# Mutations in a minibinder designed against peptide chain release factor 2

The target is peptide chain release factor 2 from an unclassified Colwellia, possibly a single domain of the protein.

Target sequence: MDDSDLDISICKGEYSHIGSVETGVKITHRATGITVSSLKKKSQYTNKVIAMELLEIELSKRLENNV

Starting binder sequence: MSLEEFREEFLRDGRKLIGLSDRRLRRRAERDFRRFIRRISGLDAQIARILVDALASEAARGSPEEKERTLRRMADRFVRLVELNRAD

This is the structural model for those sequences.
Amino acid sequence: MDDSDLDISICKGEYSHIGSVETGVKITHRATGITVSSLKKKSQYTNKVIAMELLEIELSKRLENNV
Amino acid sequence: MSLEEFREEFLRDGRKLIGLSDRRLRRRAERDFRRFIRRISGLDAQIARILVDALASEAARGSPEEKERTLRRMADRFVRLVELNRAD
């Protein structure tokens, strides 16, 4: 799975204020429809890295069953 | 708490979880493990749920060695999330 399989969106996070940069990140794996988000960190970058880690965990549940 | 201590706490309680065969006891252990993870690490409920659900699902089959390998992989993911959660 590479990044071309992902739909990465920026969204309102807990530190997104009126007139400020949106900090939330939502990632959807297109083939599976699995969607995760991370909204709680101040940095868009940190939210993205957390969301990517969460997606990898969700995907691993399916990949571990392919022997 | 050090990252290694976080890893060891995850392994201890996670090992108990993957050793349970009774469905009711396993569900209770999953809830308790999610609460424990949140308490020691500060990770939110979504992250704790994802970690515990993945452990329970991925460890549901396989040899004891495969279950242990899954447990250790999930402990590594937990530690990484703790590390990221500490980042500003």
């Amino acid at each position: 799975m590479d990044d071309s399989d992902l739909d990465i969106s920026i969204c309102k996070g807990e530190y997104s204020h009126i007139g400020s940069v949106e900090t939330g990140v939502k990632i959807t794996h297109r083939a599976t429809g699995i969607t995760v988000s991370s909204l709680k960190k101040k940095s868009q970058y940190t939210n993205k890295v957390i969301a990517m880690e969460l997606l990898e965990i969700e995907l691993s549940k399916r990949l571990e069953n392919n022997v | 708490m050090s990252l290694e201590e976080f890893r060891e706490e995850f392994l201890r309680d996670g090992r108990k979880l993957i050793g349970l065969s009774d469905r009711r006891l396993r569900r209770r252990a999953e809830r308790d493990f999610r609460r424990f993870i949140r308490r020691i690490s500060g990770l939110d409920a979504q992250i704790a749920r994802i970690l515990v659900d993945a452990l329970a699902s991925e460890a549901a089959r396989g040899s004891p060695e495969e279950k242990e390998r899954t447990l250790r992989r999930m402990a590594d993911r937990f530690v990484r999330l703790v590390e990221l959660n500490r980042a500003d």

All structures and changes in binding described here are computational predictions, with no laboratory measurement behind them.

1. The first mutant changes binder Arg61 to Glu, reversing the charge of a loop residue that only grazes target Asn65. Predicted binding is essentially unchanged, and the starting design remains the parent sequence on which further mutations are made. Glu61 has no lasting contact with the target, so charge at this peripheral site probably matters little.

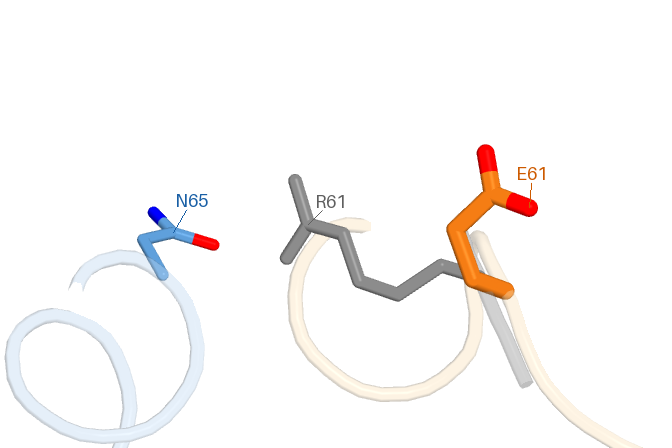
Binder Arg61 to Glu near target Asn65, with the old side chain in gray, the new one in orange and the target in blue. Each close-up shows one of several predicted models, with close polar atoms joined by dashes; the text follows the consensus of the predictions, so the two can differ.

2. Arg80 to Glu alters a residue in the binder's fourth helix that lies against target Glu53 and forms a salt bridge with it. The mutant is a poorer predicted binder and is set aside. Glu80 puts a negative charge beside Glu53, probably turning attraction into repulsion. A new salt bridge between binder Arg49 and target Glu58 does not appear to compensate.

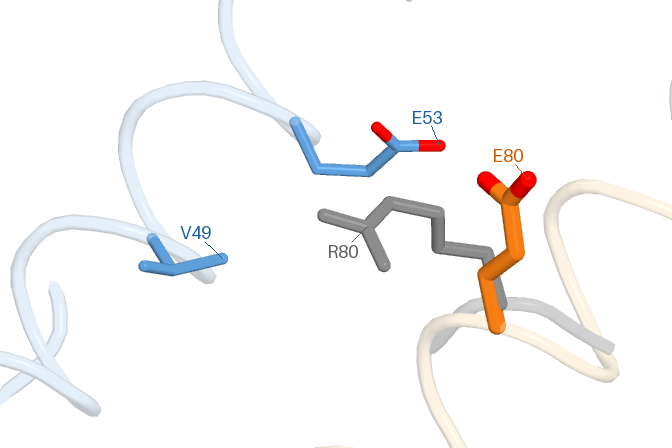
Binder Arg80 to Glu, with target Val49 and Glu53.

3. Binder Asn85, near the end of the fourth helix, makes a backbone hydrogen bond to Lys41 in a target loop. Changing Asn85 to Leu is predicted to be damaging, so Asn stays. The backbone bond survives, and binder Ala87 adds another to Lys41, leaving the result unexplained by the contacts. A polar side chain may simply suit this charged neighborhood better.

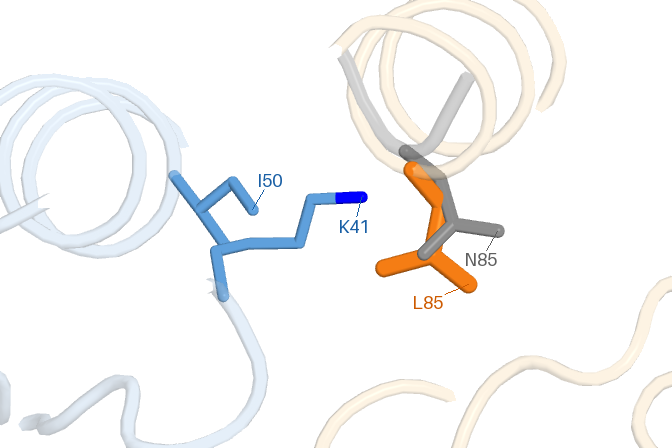
Binder Asn85 to Leu, with target Lys41 and Ile50.

4. Arg61 to Gly removes the binder loop side chain that brushes target Asn65. The mutation is predicted to be tolerated, without any gain, and the parent sequence stands. Gly61 makes no persistent target contact. Since Arg, Glu and Gly fare alike, this side chain seems to contribute little to recognition.

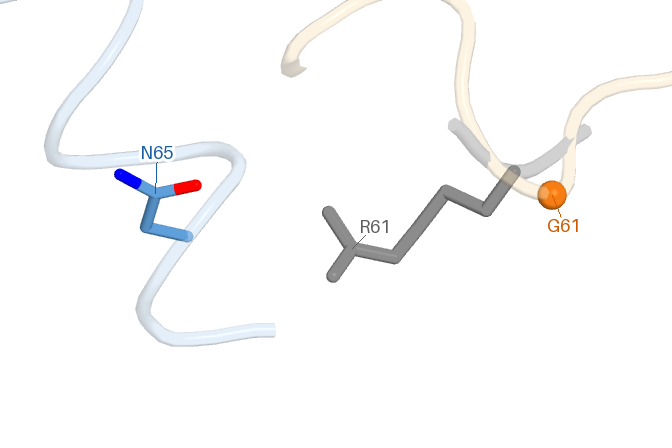
Binder Arg61 to Gly, with target Asn65.

5. In the binder's third helix, Ile47 rests against target Leu54. Shortening Ile47 to Ala makes no appreciable difference to predicted binding and is not carried forward. Ala47 only just reaches Leu54. The lost packing may be dispensable because binder Ile50 and Leu81 also cover that leucine in the parent sequence.

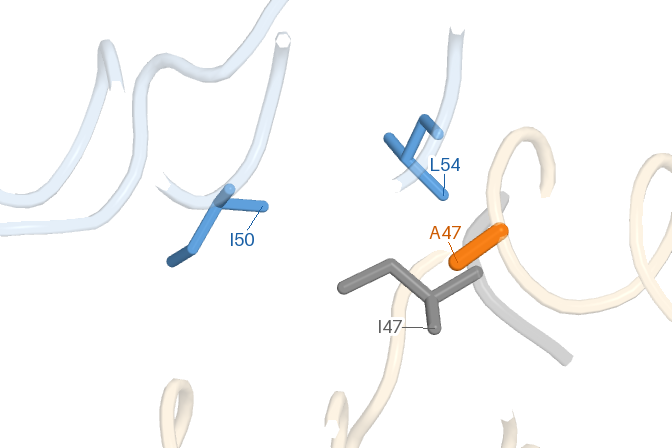
Binder Ile47 to Ala, with target Ile50 and Leu54.

6. Arg77 to His replaces a residue in the binder's fourth helix that forms salt bridges with target Glu53 and Glu56 and lies against target Ile57. This mutant is a better predicted binder and becomes the parent sequence. His77 hydrogen-bonds to Glu53 and sits against Glu56 and Ile57. Binder Met74 now meets Ile57 too, while binder Glu58 loses a hydrogen bond to target Ser60. The compact ring may let the helix settle more closely around Ile57, a fit that could be worth more than the salt bridges.

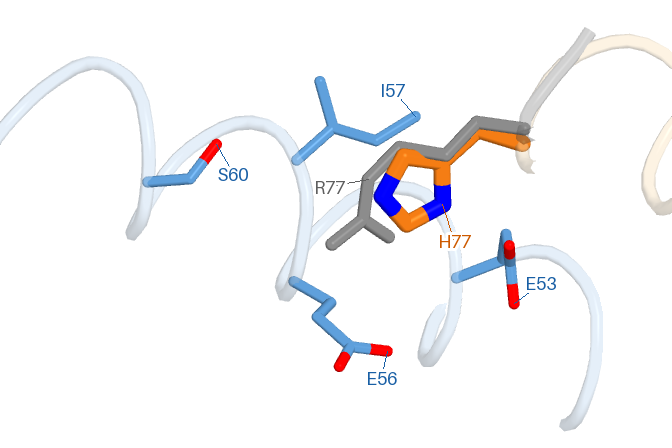
Binder Arg77 to His, with target Glu53, Glu56, Ile57 and Ser60.

7. Binder Ile50, in the third helix, contacts Leu54, Ile57 and Glu58 on a target helix. Mutating Ile50 to Thr is predicted to be neutral, and the parent sequence keeps Ile. Thr50 reaches the same target residues, plausibly because it shares the branched shape of Ile. Nearby, binder Leu51 gains contact with Ile57 and binder Leu81 loses contact with Leu54.

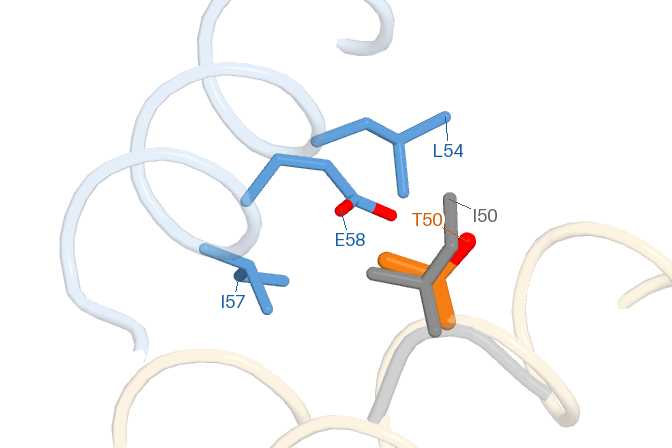
Binder Ile50 to Thr, with target Leu54, Ile57 and Glu58.

8. The next mutant changes binder Ile50 to Pro, at the same site facing target Leu54, Ile57 and Glu58. It is a far poorer predicted binder and is discarded. Pro50 retains only Ile57, although binder Ile47, Leu51 and Ala54 pick up contacts with target Ile50, Ile57 and Lys61, respectively. Proline cannot donate the backbone hydrogen bond that a helix needs, so local distortion probably adds to the cost of the lost packing.

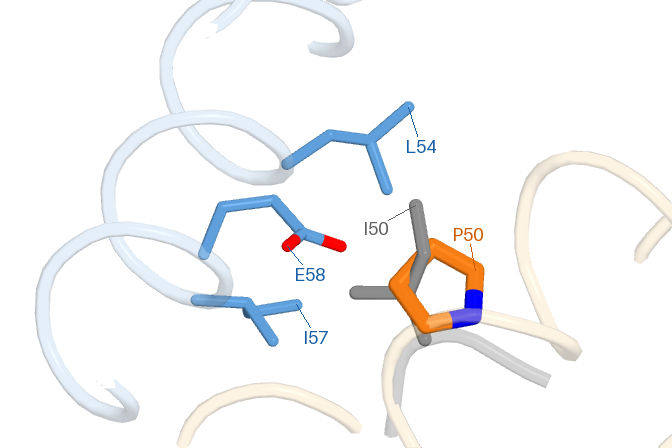
Binder Ile50 to Pro, with target Leu54, Ile57 and Glu58.

9. Glu58 to Met changes a residue late in the binder's third helix that now makes only glancing contact with target Ser60. The mutation is predicted to be advantageous and joins His77 in the parent sequence. Met58 lies along target Ser60, Lys61 and Glu64, while binder Asp88 loses a hydrogen bond to the backbone of target Ser43. Flexible and nonpolar, Met can cover the hydrocarbon portions of Lys and Glu side chains. Removing a negative charge near Glu64 may also help.

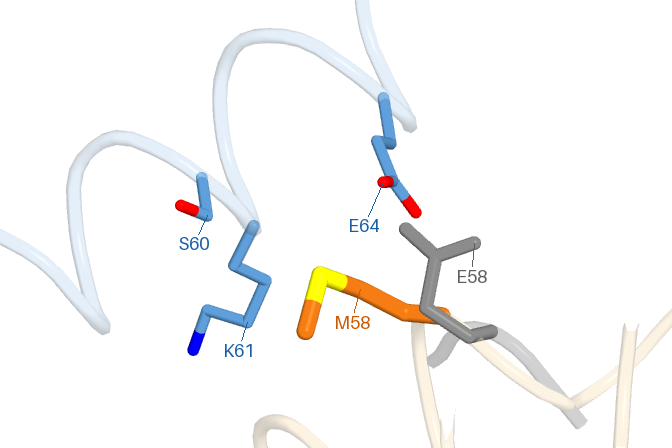
Binder Glu58 to Met, with target Ser60, Lys61 and Glu64.

10. With binder Met58 now resting on target Ser60, Lys61 and Glu64, this mutant changes Met58 to His. The result is a poorer predicted binder, and Met is retained. His58 keeps those contacts and adds hydrogen bonds to Ser60 and the backbone of Lys61, so lost contacts are not the explanation. A rigid polar ring may fit less comfortably, or cost more to remove from water, than Met.

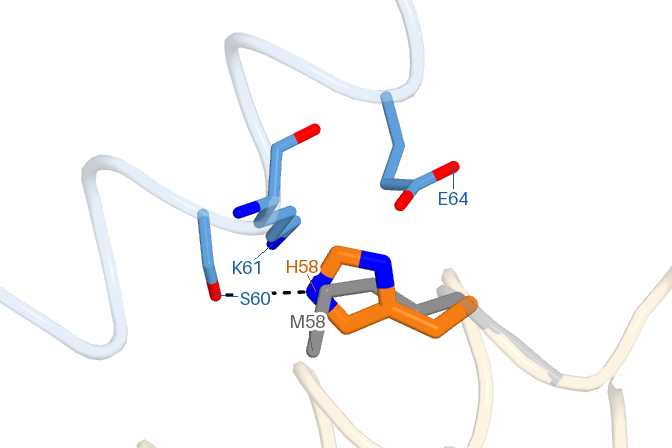
Binder Met58 to His, with target Ser60, Lys61 and Glu64.

11. Three binder mutations come together: Ile50 to Gln, Asp53 to Trp and Asn85 to Asp. In the parent sequence, Ile50 contacts target Leu54, Ile57 and Glu58, Asp53 skims target Lys61, and Asn85 lies against target Lys41 with hydrogen bonds that include its backbone bond. The combination is predicted to be severely damaging and is dropped. Gln50 holds only Leu54, Trp53 rests on Lys61, and Asp85 trades the hydrogen bonds for a salt bridge with Lys41. Binder Asp44 gains a salt bridge with target Lys40, and binder Gln46 loses its hydrogen bond to the backbone of target Ser37. Reduced packing at position 50 is a plausible cause, but no mutation can be singled out.

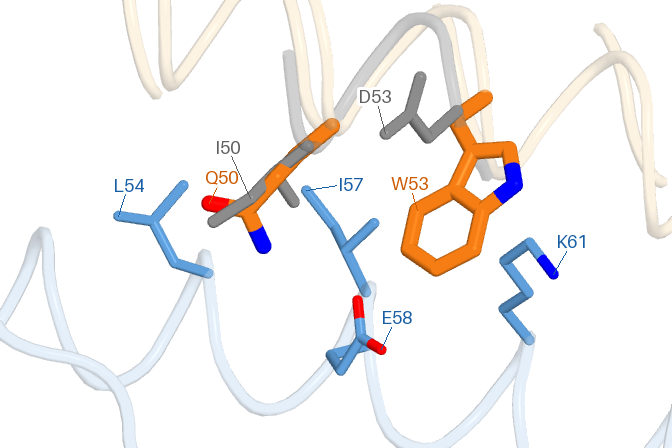
Binder Ile50 to Gln and Asp53 to Trp, with target Leu54, Ile57, Glu58 and Lys61.

12. Leu84 to Val trims a side chain in the binder's fourth helix that covers target Val49 and Ile50. Predicted binding stays about level, and the parent sequence is unchanged. Val84 touches the same pair, suggesting that a smaller hydrophobic residue suffices. Binder Leu81 gains contact with target Ile50 and binder Asp88 hydrogen-bonds to target Thr46, while binder Asn85 no longer rests against target Lys41.

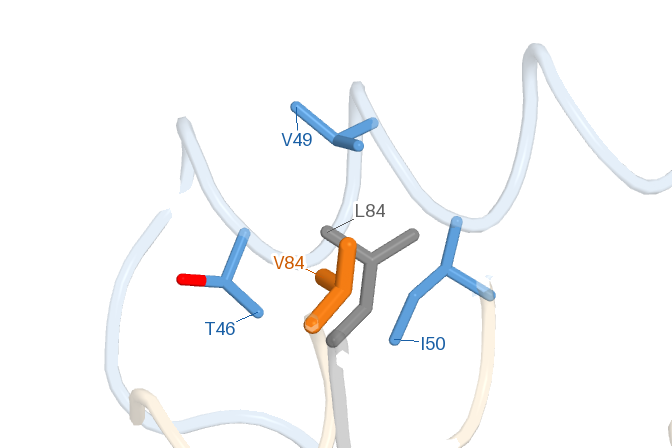
Binder Leu84 to Val, with target Thr46, Val49 and Ile50.

13. This mutant combines binder Ile47 to Val, Ala54 to Glu and Arg80 to Ile. Ile47 contacts target Leu54, Ala54 lightly touches target Ile57 and Lys61, and Arg80 lies against target Glu53. It is a much poorer predicted binder, and none of the mutations is kept. Val47 and Ile80 preserve their contacts, whereas Glu54 meets Lys61 and brings a negative charge close to target Glu64. Binder Ser57 loses Lys61 and binder Met58 loses Ser60 and Lys61, although binder Asp88 regains its bond to the backbone of target Ser43. Crowding and repulsion from Glu54 could account for the decline, but its effect is not isolated.

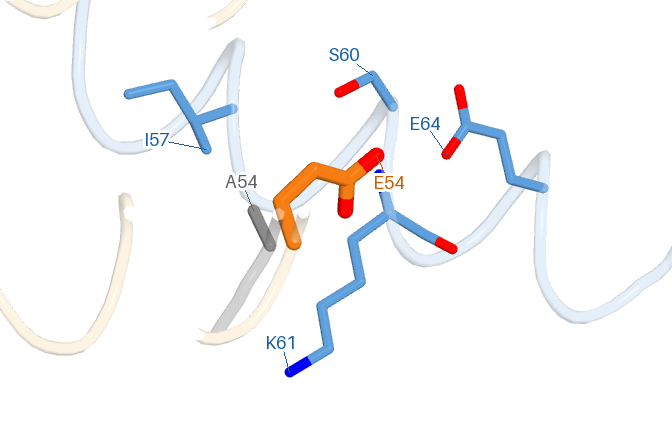
Binder Ala54 to Glu, with target Ile57, Ser60, Lys61 and Glu64.

14. Gly62 to Lys, in a binder loop, is paired with Thr70 to Ile and Ala87 to Leu in the fourth helix. None of the original residues has a sustained target contact. Together the mutations are predicted to be advantageous, and all enter the parent sequence. Lys62 forms a salt bridge with target Glu64, Ile70 lies against that same glutamate, and Leu87 reaches target Thr46. Binder Arg69 also pairs with Glu64, and binder Asp88 gains a salt bridge with target Lys41 and a hydrogen bond to the backbone of target Ser43. Binder His77 and Asn85 give up packing against target Glu56 and Lys41, respectively. Extending the interface at both ends probably helps, though the credit cannot be divided among the mutations.

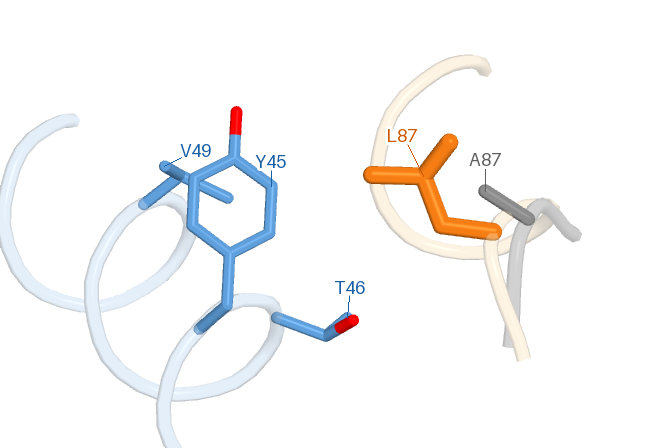
Binder Ala87 to Leu, with target Tyr45, Thr46 and Val49.

15. Binder Leu51, in the third helix, rests against target Ile57. Changing Leu51 to Ala gives a far poorer predicted binder, so Leu remains. Ala51 has no stable target contact, binder Ile50 loses target Leu54 and Ile57, and binder Gln46 loses its bond to the backbone of target Ser37. New contacts from binder Lys62, Phe78 and Leu81, to the Glu64 backbone, Ile57 and Ile50 of the target respectively, do not make up the difference. The spread of these changes suggests that Leu51 both covers Ile57 and holds its helix in position.

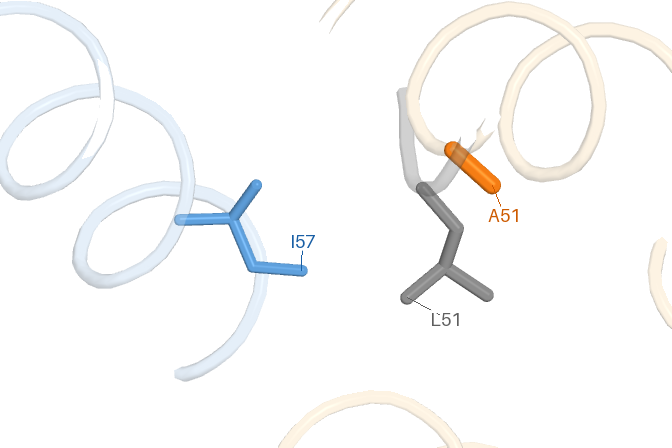
Binder Leu51 to Ala, with target Ile57.

16. Glu9 to Ala alters a residue in the binder's first helix that has no regular contact with the target. The mutation is predicted to be tolerated but offers no improvement and is not adopted. Ala9 likewise stays clear of the target, which probably explains the lack of effect.

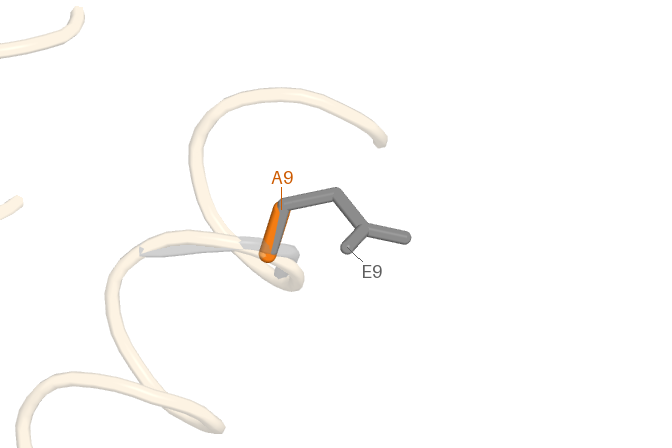
Binder Glu9 to Ala, with no target residue near enough to be drawn.

17. Binder Met58 to Tyr, His77 to Met and Arg80 to Thr are made together. Met58 contacts target Ser60, Lys61 and Glu64, His77 hydrogen-bonds to target Glu53 and touches target Ile57, and Arg80 lies against Glu53. The mutant is predicted to be strongly damaging, and the parent sequence is kept. Tyr58 preserves the contacts of Met and adds a hydrogen bond to the Lys61 backbone. Met77 meets target Glu56 and Ile57 but lacks the bond to Glu53, which Thr80 still touches. Binder Lys62 loses its packing against Glu64, and binder Asp88 its salt bridge with target Lys41. A ring at position 58 and weaker polar pairing with Glu53 may both contribute, but their effects cannot be separated.

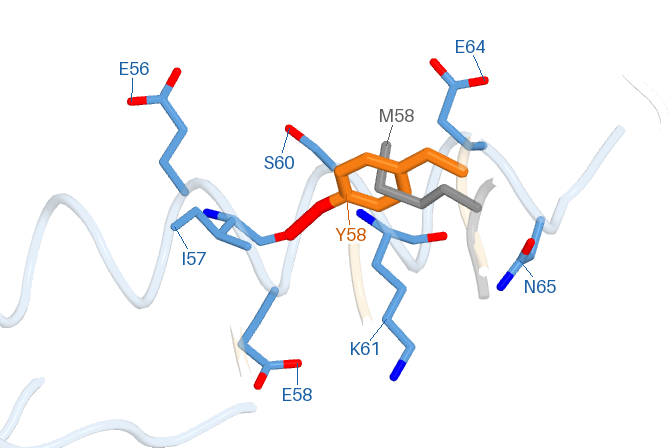
Binder Met58 to Tyr, with target Glu56, Ile57, Glu58, Ser60, Lys61, Glu64 and Asn65.

The best design overall is mutant 14, which carries Glu58 to Met, Gly62 to Lys, Thr70 to Ile, Arg77 to His and Ala87 to Leu. It is a far better predicted binder than the starting design, and its interface is modelled with confidence.

Final binder sequence: MSLEEFREEFLRDGRKLIGLSDRRLRRRAERDFRRFIRRISGLDAQIARILVDALASMAARKSPEEKERILRRMADHFVRLVELNRLD

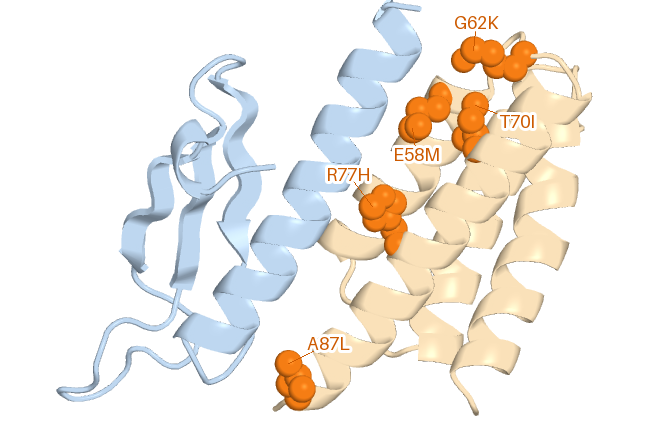
The whole final complex, with the target in pale blue, the binder in pale orange and the side chains that differ from the start as orange spheres.

The predictions favor a binder whose third and fourth helices cover the target's hydrophobic Val49, Ile50, Leu54 and Ile57. Binder Leu51 appears especially important, needing more nonpolar bulk than Ala provides. Binder position 50 suits a branched side chain, Ile or Thr, while Met74, Leu81 and Leu84 complete the nonpolar surface. Smaller residues are tolerated at binder positions 47 and 84, and positions 9 and 61 seem permissive.

Around this center, the predictions favor His over Arg at binder position 77 and Arg over Glu at position 80, both facing target Glu53. Flexible, nonpolar Met is preferred at binder position 58, against target Ser60, Lys61 and Glu64. Binder Lys62, Ile70 and Leu87 are favored as a group, extending contact to target Glu64 and Thr46. Polar binder residues Gln46, Asn85 and Asp88 engage the target's Ser37 backbone and the loop from Lys41 to Ser43.

The predictions argue against Pro at binder position 50, Ala at 51, His at 58 and Leu at 85, and against acidic side chains close to target Glu53 and probably Glu64. Additional hydrogen bonds or salt bridges do not by themselves ensure a better predicted binder.